Substitutions in a minibinder against an Alcanivorax Single Cache domain protein

The target is a Single Cache domain-containing protein from Alcanivorax, or possibly one domain of it. The site is a helical surface of mixed nonpolar and charged side chains, bordered by loop residues. All structures and effects on binding described here are computed, and none has been tested by experiment.

Target sequence: MRFLTAIFLFGVMSVSPVWSADDPKLPDTEKSDAQKDMDTLAQAGIRQALEAIAKSGGMYPFGLISVDGNLQAVGYSGAKEEAPDPEDWSKALFMKLRQIGNEQPEVDMMSIYRLHEVENDKGEKVVGVWAEIDHRDVRPWVIFVPLIKNAEGKHEIGETIYYATDQPLFEKREAGND

Starting binder, 72 residues: SKQKKLRIIAHFLKGPGISSEDAEKIRKKLEKKDEYERETVKKILKEVLPGESEKAINSNVTFILTIMLYLN

In silico complex, binder last:
Amino acid sequence: MRFLTAIFLFGVMSVSPVWSADDPKLPDTEKSDAQKDMDTLAQAGIRQALEAIAKSGGMYPFGLISVDGNLQAVGYSGAKEEAPDPEDWSKALFMKLRQIGNEQPEVDMMSIYRLHEVENDKGEKVVGVWAEIDHRDVRPWVIFVPLIKNAEGKHEIGETIYYATDQPLFEKREAGND
Amino acid sequence: SKQKKLRIIAHFLKGPGISSEDAEKIRKKLEKKDEYERETVKKILKEVLPGESEKAINSNVTFILTIMLYLN
């Protein structure tokens, strides 16, 4: 399999969250404020990824951070022809986000978005948006948004899948600090 | 590869405070080094970016070292 998918340019921009019908399974009254904030961040980032995919058939890895409640994008802003391999860029972006979190205590949430392929229970390969969301005070989450072809050959959004993860964007302290 | 890492570094350095020209100067100076130590990288950044704050210089040094040492 090749990791060279479509390469697209993103600018840095502020975004306002818009509520989606595909929100988490738990009722809102059971979520902490931090969990609600993470959902809002994820909705913004997933929307941006899906808009890029709709425009061009793919997306390039990017991140979003929350600084004092304001969203900021971290991504590639160079020429399309000069964009690094998406896998290499994604790894470097992850390292950059970790550094931002280490150096800037005012950043309370970070996320990173990329195309990813998973294998479902039927052994079928499914491509979708892989979003990793982290908050300083809450465990990190992965959100996978499958892209599925409908009967007309157009891509639609499949059922969103949530995973817990042990790979946080915010760097953990030593295990002895439990 | 070294050239791949340096191009990634240059793209992340570009921004409101660091011009494309200065990012390219930094890339070229880093390319000439065989080993990357904090003081070596810091000296290069201070030469190209004499107006940058100590905090900004140190942050960029840390990022450059992280990429050169750990990106595969």

The binder engages the site mainly through its first and fourth helices. In helix 1, K4 pairs with target D88, while I8, H11 and F12 cover a patch around target W89. In helix 4, S59, F63, T66 and I67 lie along the target helix from E103 back to A92, and L71 follows in the terminal loop. Each step alters the current lead, which is initially the starting design. Substitutions always refer to the binder.

Step 1 makes R7K in helix 1 and E52M in a loop, where neither original residue has a steady target contact. Their predicted effect is to weaken binding greatly. Neither new residue makes steady contact either. Elsewhere, new contacts form with target K96, Q99 and E103, while binder H11 loses target P84 and binder L71 loses target M95. The cause of this rearrangement is unclear.

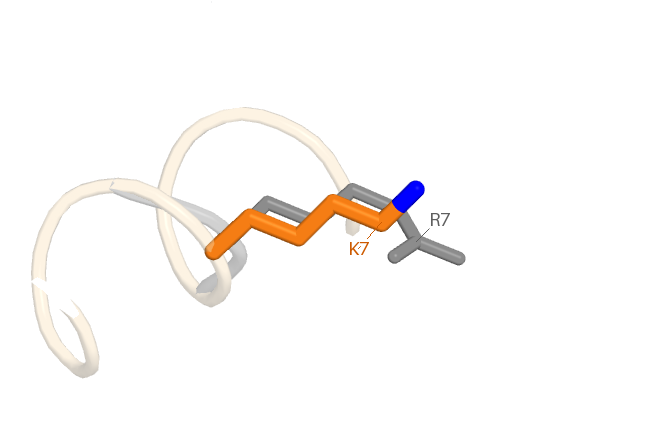
R7K, with no target residue near enough to draw; in close-ups, old side chains are gray, new ones orange and target residues blue. The close-ups each come from a single predicted structure, whose polar contacts are dashed; only those that persist from model to model count as bonds in the text.

Step 2 combines F63Q, Y70W and L71F. F63 rests against target K96, Y70 grazes M95, and L71 contacts K91 and M95. Were the binder to take on these changes, the expected result would be a large loss of binding. The variant has no reliable placement on the target. Losing the ring at 63 or crowding the end of the binder with larger rings could each be responsible.

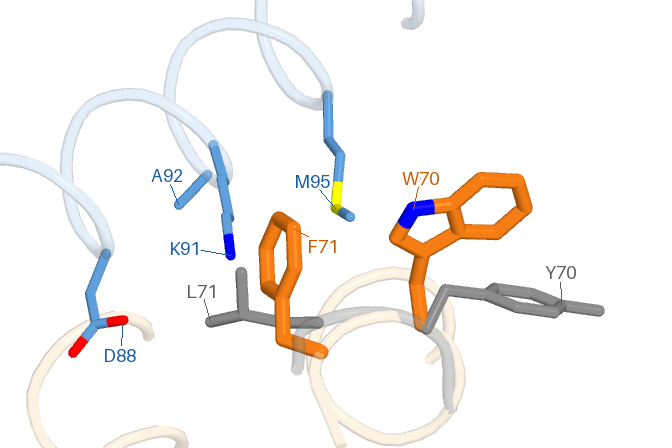
L71F and Y70W, overlaid on the earlier pose, beside target D88, K91, A92 and M95.

Step 3 tries H11F and F63L, again with L71F. H11 lies against target Y76, P84 and W89, while F63 and L71 meet the K91 to K96 stretch. Compared with the current lead, the variant is predicted to bind far more weakly, and its position is uncertain. All three replacements are hydrophobic, which suggests that nonpolar character alone is insufficient.

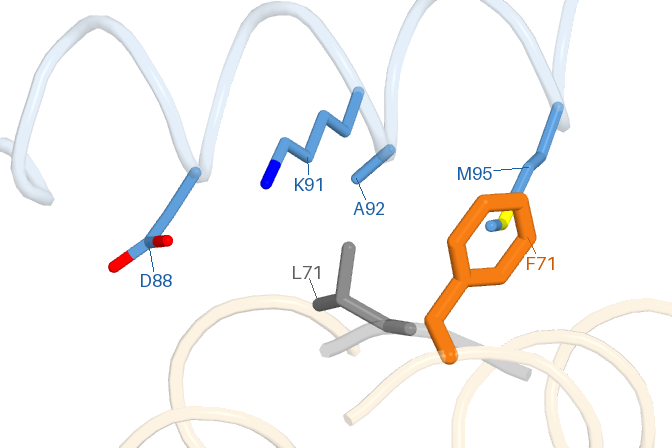
L71F, overlaid on the earlier pose, near target D88, K91, A92 and M95.

Step 4 joins I8L and F12Y to L71F. I8 touches target P84, D88 and W89, F12 touches W89, A92, L93 and K96, and L71 touches K91 and M95. Introduced into the current lead, the set produces a modelled loss in binding. The binder adopts a different pose, with L8 on target I157, Y12 on Q43 and I46, and F71 on L50, A54, H155 and I157. The original site may be sensitive to even modest changes of shape.

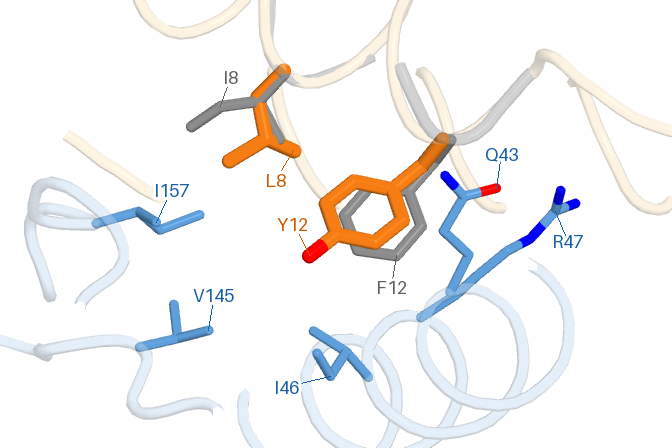
F12Y and I8L, with the old binder overlaid on the new pose, among target Q43, I46, R47, V145 and I157.

Step 5 pairs H11F with T66E, changing the histidine beside target Y76, P84 and W89 and the threonine on M95. Against the current lead, this variant loses heavily on predicted affinity. F11 keeps Y76 and W89 but trades P84 for G75 and S77, and binder I8 loses W89. E66 only brushes M95, plausibly because a carboxylate suits methionine poorly. Added helix 4 contacts with target M95, Q99 and E103 do not appear to compensate.

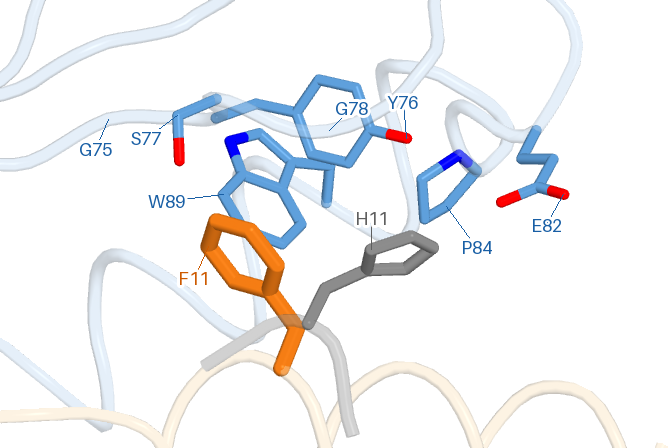
H11F among target G75, Y76, S77, P84 and W89.

Step 6 makes Q3L in helix 1 and K14I and D34E in loops, none at a position in steady contact with the target. Their computed effect is to strengthen binding, and the variant becomes the current lead. The new side chains also lack steady contacts, so the interface offers no direct explanation. An effect on the binder's own fold is possible.

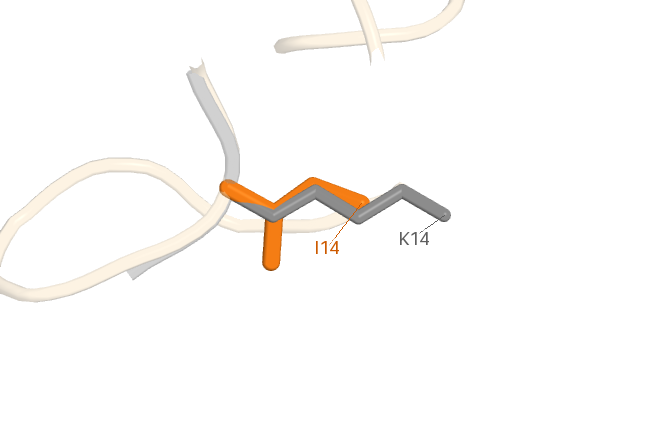
K14I, with no target residue near enough to draw.

Step 7 combines I8L, F12T and S59R. I8 and F12 share target W89, and S59 hydrogen-bonds to Q99 and E103. Adopting these substitutions would, by prediction, bring a large loss of binding. No dependable pose emerges. Threonine probably cannot fill the space of the phenylalanine ring, and arginine may be too long to replace serine.

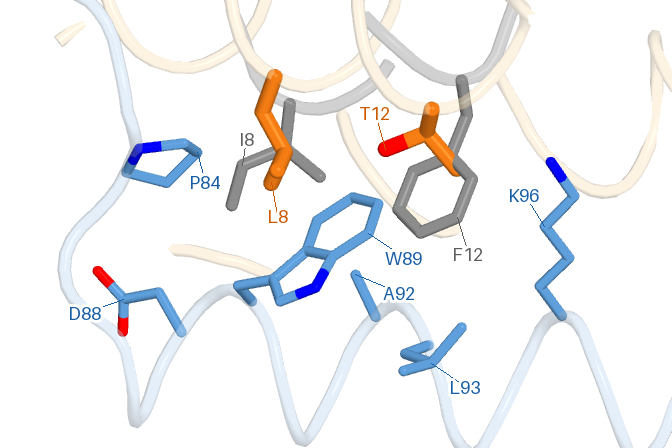
I8L and F12T near target P84, D88, W89, A92, L93 and K96.

Step 8 revisits R7K, now with K33E. In the current lead, R7 hydrogen-bonds to the backbone of target E82, while loop residue K33 has no steady contact. The variant is predicted to bind more tightly and becomes the current lead. K7 retains the hydrogen bond and E33 makes no steady contact. Removing positive charge could suit this acidic target, but neither substitution is isolated. R7K also appeared in step 1, so its accompanying changes seem to matter.

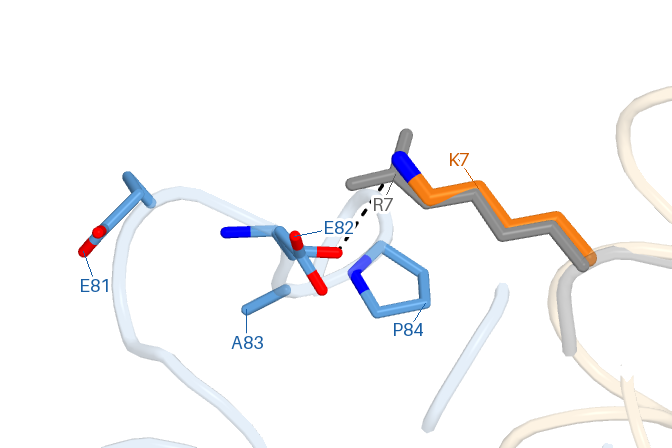
R7K beside target E81, E82, A83 and P84.

Step 9 places G51D in a loop and N58D in helix 4, both at positions without steady target contacts. Together they produce a predicted loss in binding. Neither aspartate engages the target, leaving the result unexplained by contacts. The loop may need glycine's flexibility, and added negative charge is evidently no general remedy.

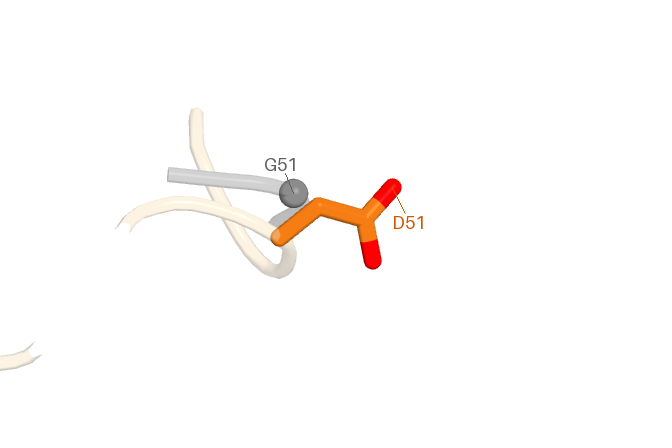
G51D, with no target residue near enough to draw.

Step 10 tries K7N and F12L. K7 bonds to the target E82 backbone, and F12 sits against W89, A92, L93 and K96. The variant loses to the current lead on modelled affinity. N7 only skims E82 and P84, probably being too short to hold the bond. L12 keeps all four partners and adds a backbone hydrogen bond to K96. Elsewhere, binder H11 loses P84 and the contacts around target Q99 rearrange.

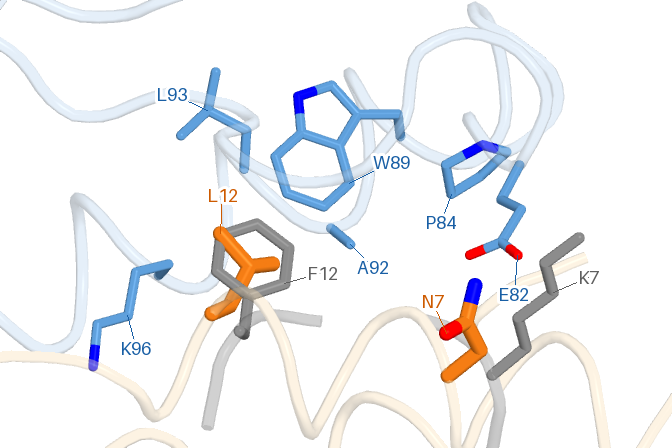
F12L and K7N with target E82, P84, W89, A92, L93 and K96.

Step 11 makes K4H and I67M. K4 packs against target D88 and forms a salt bridge with it, while I67 contacts A92. The pair is predicted to weaken binding sharply. H4 offers D88 only a hydrogen bond, and M67 reaches M95 as well as A92. Some contacts form with target M95, K96 and Q99, but binder K7, H11 and T62 lose E82, P84 and Q99, respectively. Giving up the charge pair may loosen helix 1.

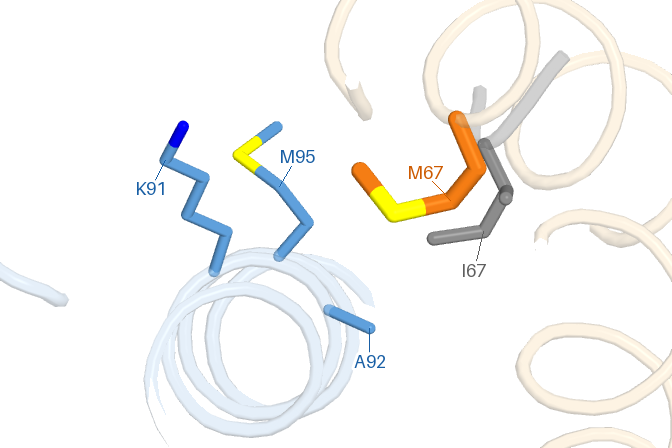
I67M beside target K91, A92 and M95.

Step 12 combines I8K with N72E. I8 lies on target P84, D88 and W89, and the terminal N72 makes only glancing contact with K91. With these changes, the expected result would be a large loss of binding. The variant cannot be placed with confidence. Although both new charges have potential partners nearby, lysine at 8 likely fits poorly against proline and tryptophan.

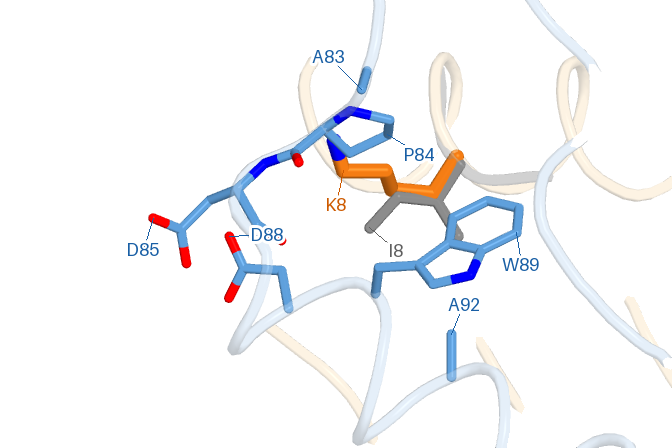
I8K, overlaid on the earlier pose, near target P84, D85, D88 and W89.

Step 13 applies K7D and H11L to the residues that meet the target E82 backbone and the Y76, P84 and W89 cluster, respectively. Relative to the current lead, the variant is computed to bind far more weakly, with no trustworthy pose. Aspartate cannot donate lysine's hydrogen bond and may repel E82, while leucine lacks histidine's flat, polar ring.

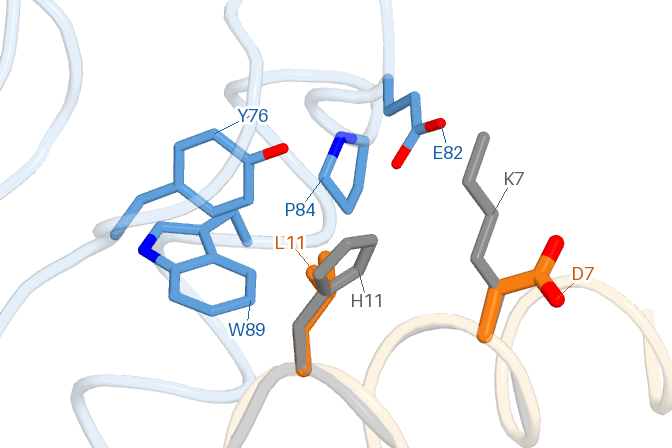
H11L and K7D, overlaid on the earlier pose, beside target Y76, E82, P84 and W89.

Step 14 brings K55E, T66L and Y70H to helix 4. K55 has no steady contact, T66 rests on target M95, and Y70 grazes it. The set produces a large predicted loss in binding. E55 remains without a partner, and L66 and H70 scarcely reach M95. Binder K4 stops packing against D88, and T62 and F63 lose contacts with Q99. Since glutamate at 66 also slipped from M95, threonine's compact shape may matter more than hydrophobicity.

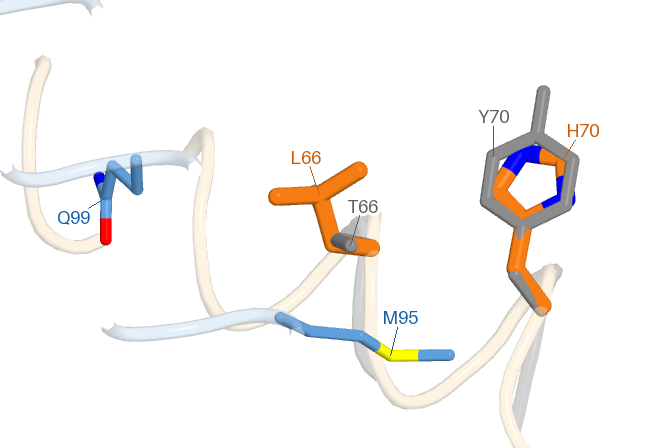
T66L and Y70H near target M95 and Q99.

Step 15 combines F12Y, S59H and F63H. Both phenylalanines contact target K96, with F12 also covering W89, A92 and L93. S59 bonds to Q99 and E103, and the F63 backbone bonds to Q99. The variant falls far behind the current lead on predicted affinity and has no reliable pose. More polar rings may be unsuited to the hydrocarbon portion of K96, and histidine may crowd position 59.

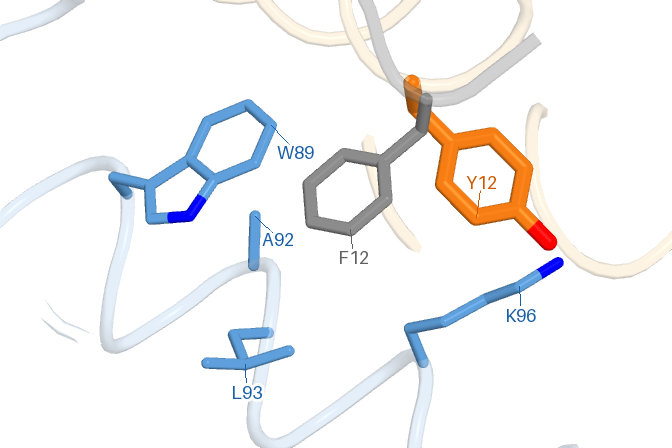
F12Y, overlaid on the earlier pose, among target W89, A92, L93 and K96.

Step 16 makes K4Y, I8W and F63E, replacing the lysine paired with target D88, the isoleucine on P84, D88 and W89, and the phenylalanine on K96. Their modelled effect is to weaken binding severely. The binder's placement is again unresolved. Plausible causes include the missing charge at 4, excess bulk at 8 and lost nonpolar surface at 63.

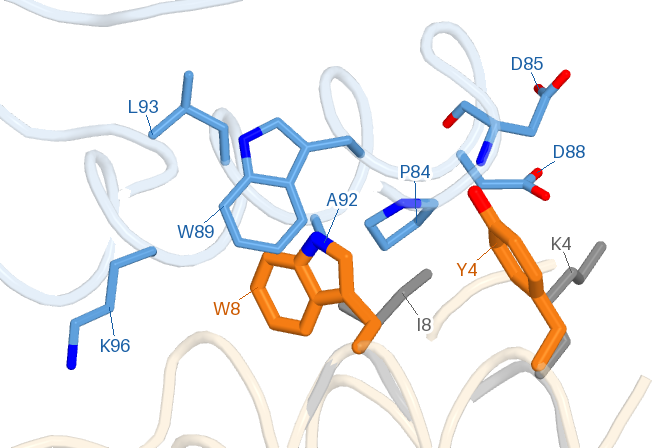
I8W and K4Y, overlaid on the earlier pose, near target P84, D85, D88 and W89.

Step 17 tries K4L and I8L, changing both residues that lie against target D88. Were the current lead to take them on, the predicted result would be a large loss of binding. L8 keeps P84, D88 and W89 and adds A92, while L4 touches D88 without a salt bridge. With packing preserved, the lost charge pair is the likelier cause, although I8L may contribute.

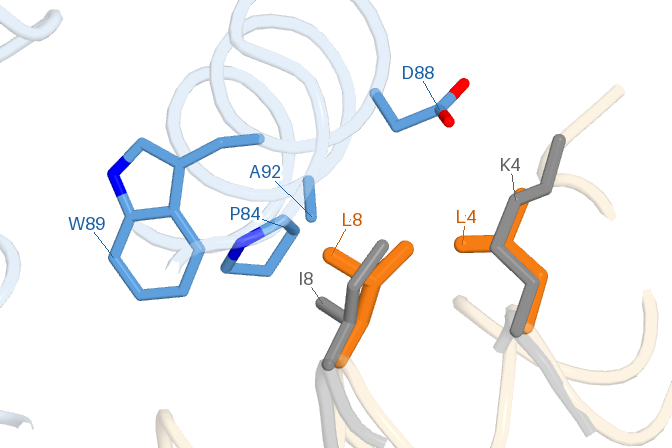
I8L and K4L beside target P84, D88, W89 and A92.

The best design is the lead from step 8, which carries Q3L, R7K, K14I, K33E and D34E. It is predicted to bind far better than the starting design, with a confidently modelled interface.

Final sequence: SKLKKLKIIAHFLIGPGISSEDAEKIRKKLEKEEEYERETVKKILKEVLPGESEKAINSNVTFILTIMLYLN

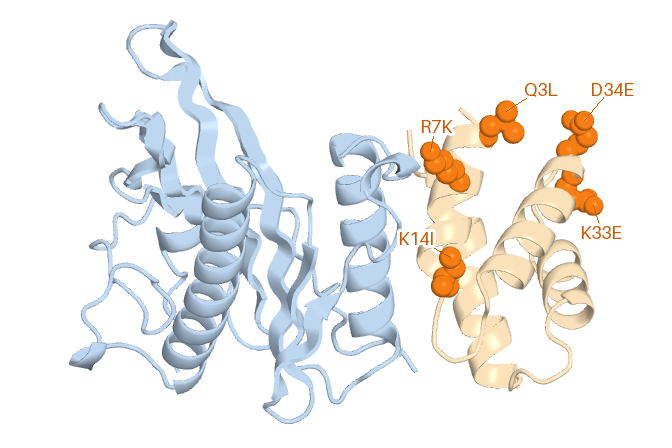
The final complex, with the target pale blue, the binder pale orange and side chains that differ from the start as orange spheres.

The predictions favor a binder whose helix 1 offers a positive side chain at 4 for target D88 and a long hydrogen-bond donor at 7 for the E82 backbone. Around target W89, they favor isoleucine at 8, histidine at 11 and phenylalanine at 12. On the other half of the interface, they favor a small hydroxyl side chain at 59 for target Q99 and E103, threonines at 62 and 66 against Q99 and M95, phenylalanine at 63 on K96, and aliphatic residues at 67 and 71 for K91, A92 and M95.

The changes to avoid are removing the charge at 4, shortening residue 7 or making it acidic, adding charge or bulk at 8, and enlarging 59 or 71. Because substitutions were always made in groups, these preferences are inferences. The predicted gains came from sets that changed mostly peripheral positions and left the central packing intact.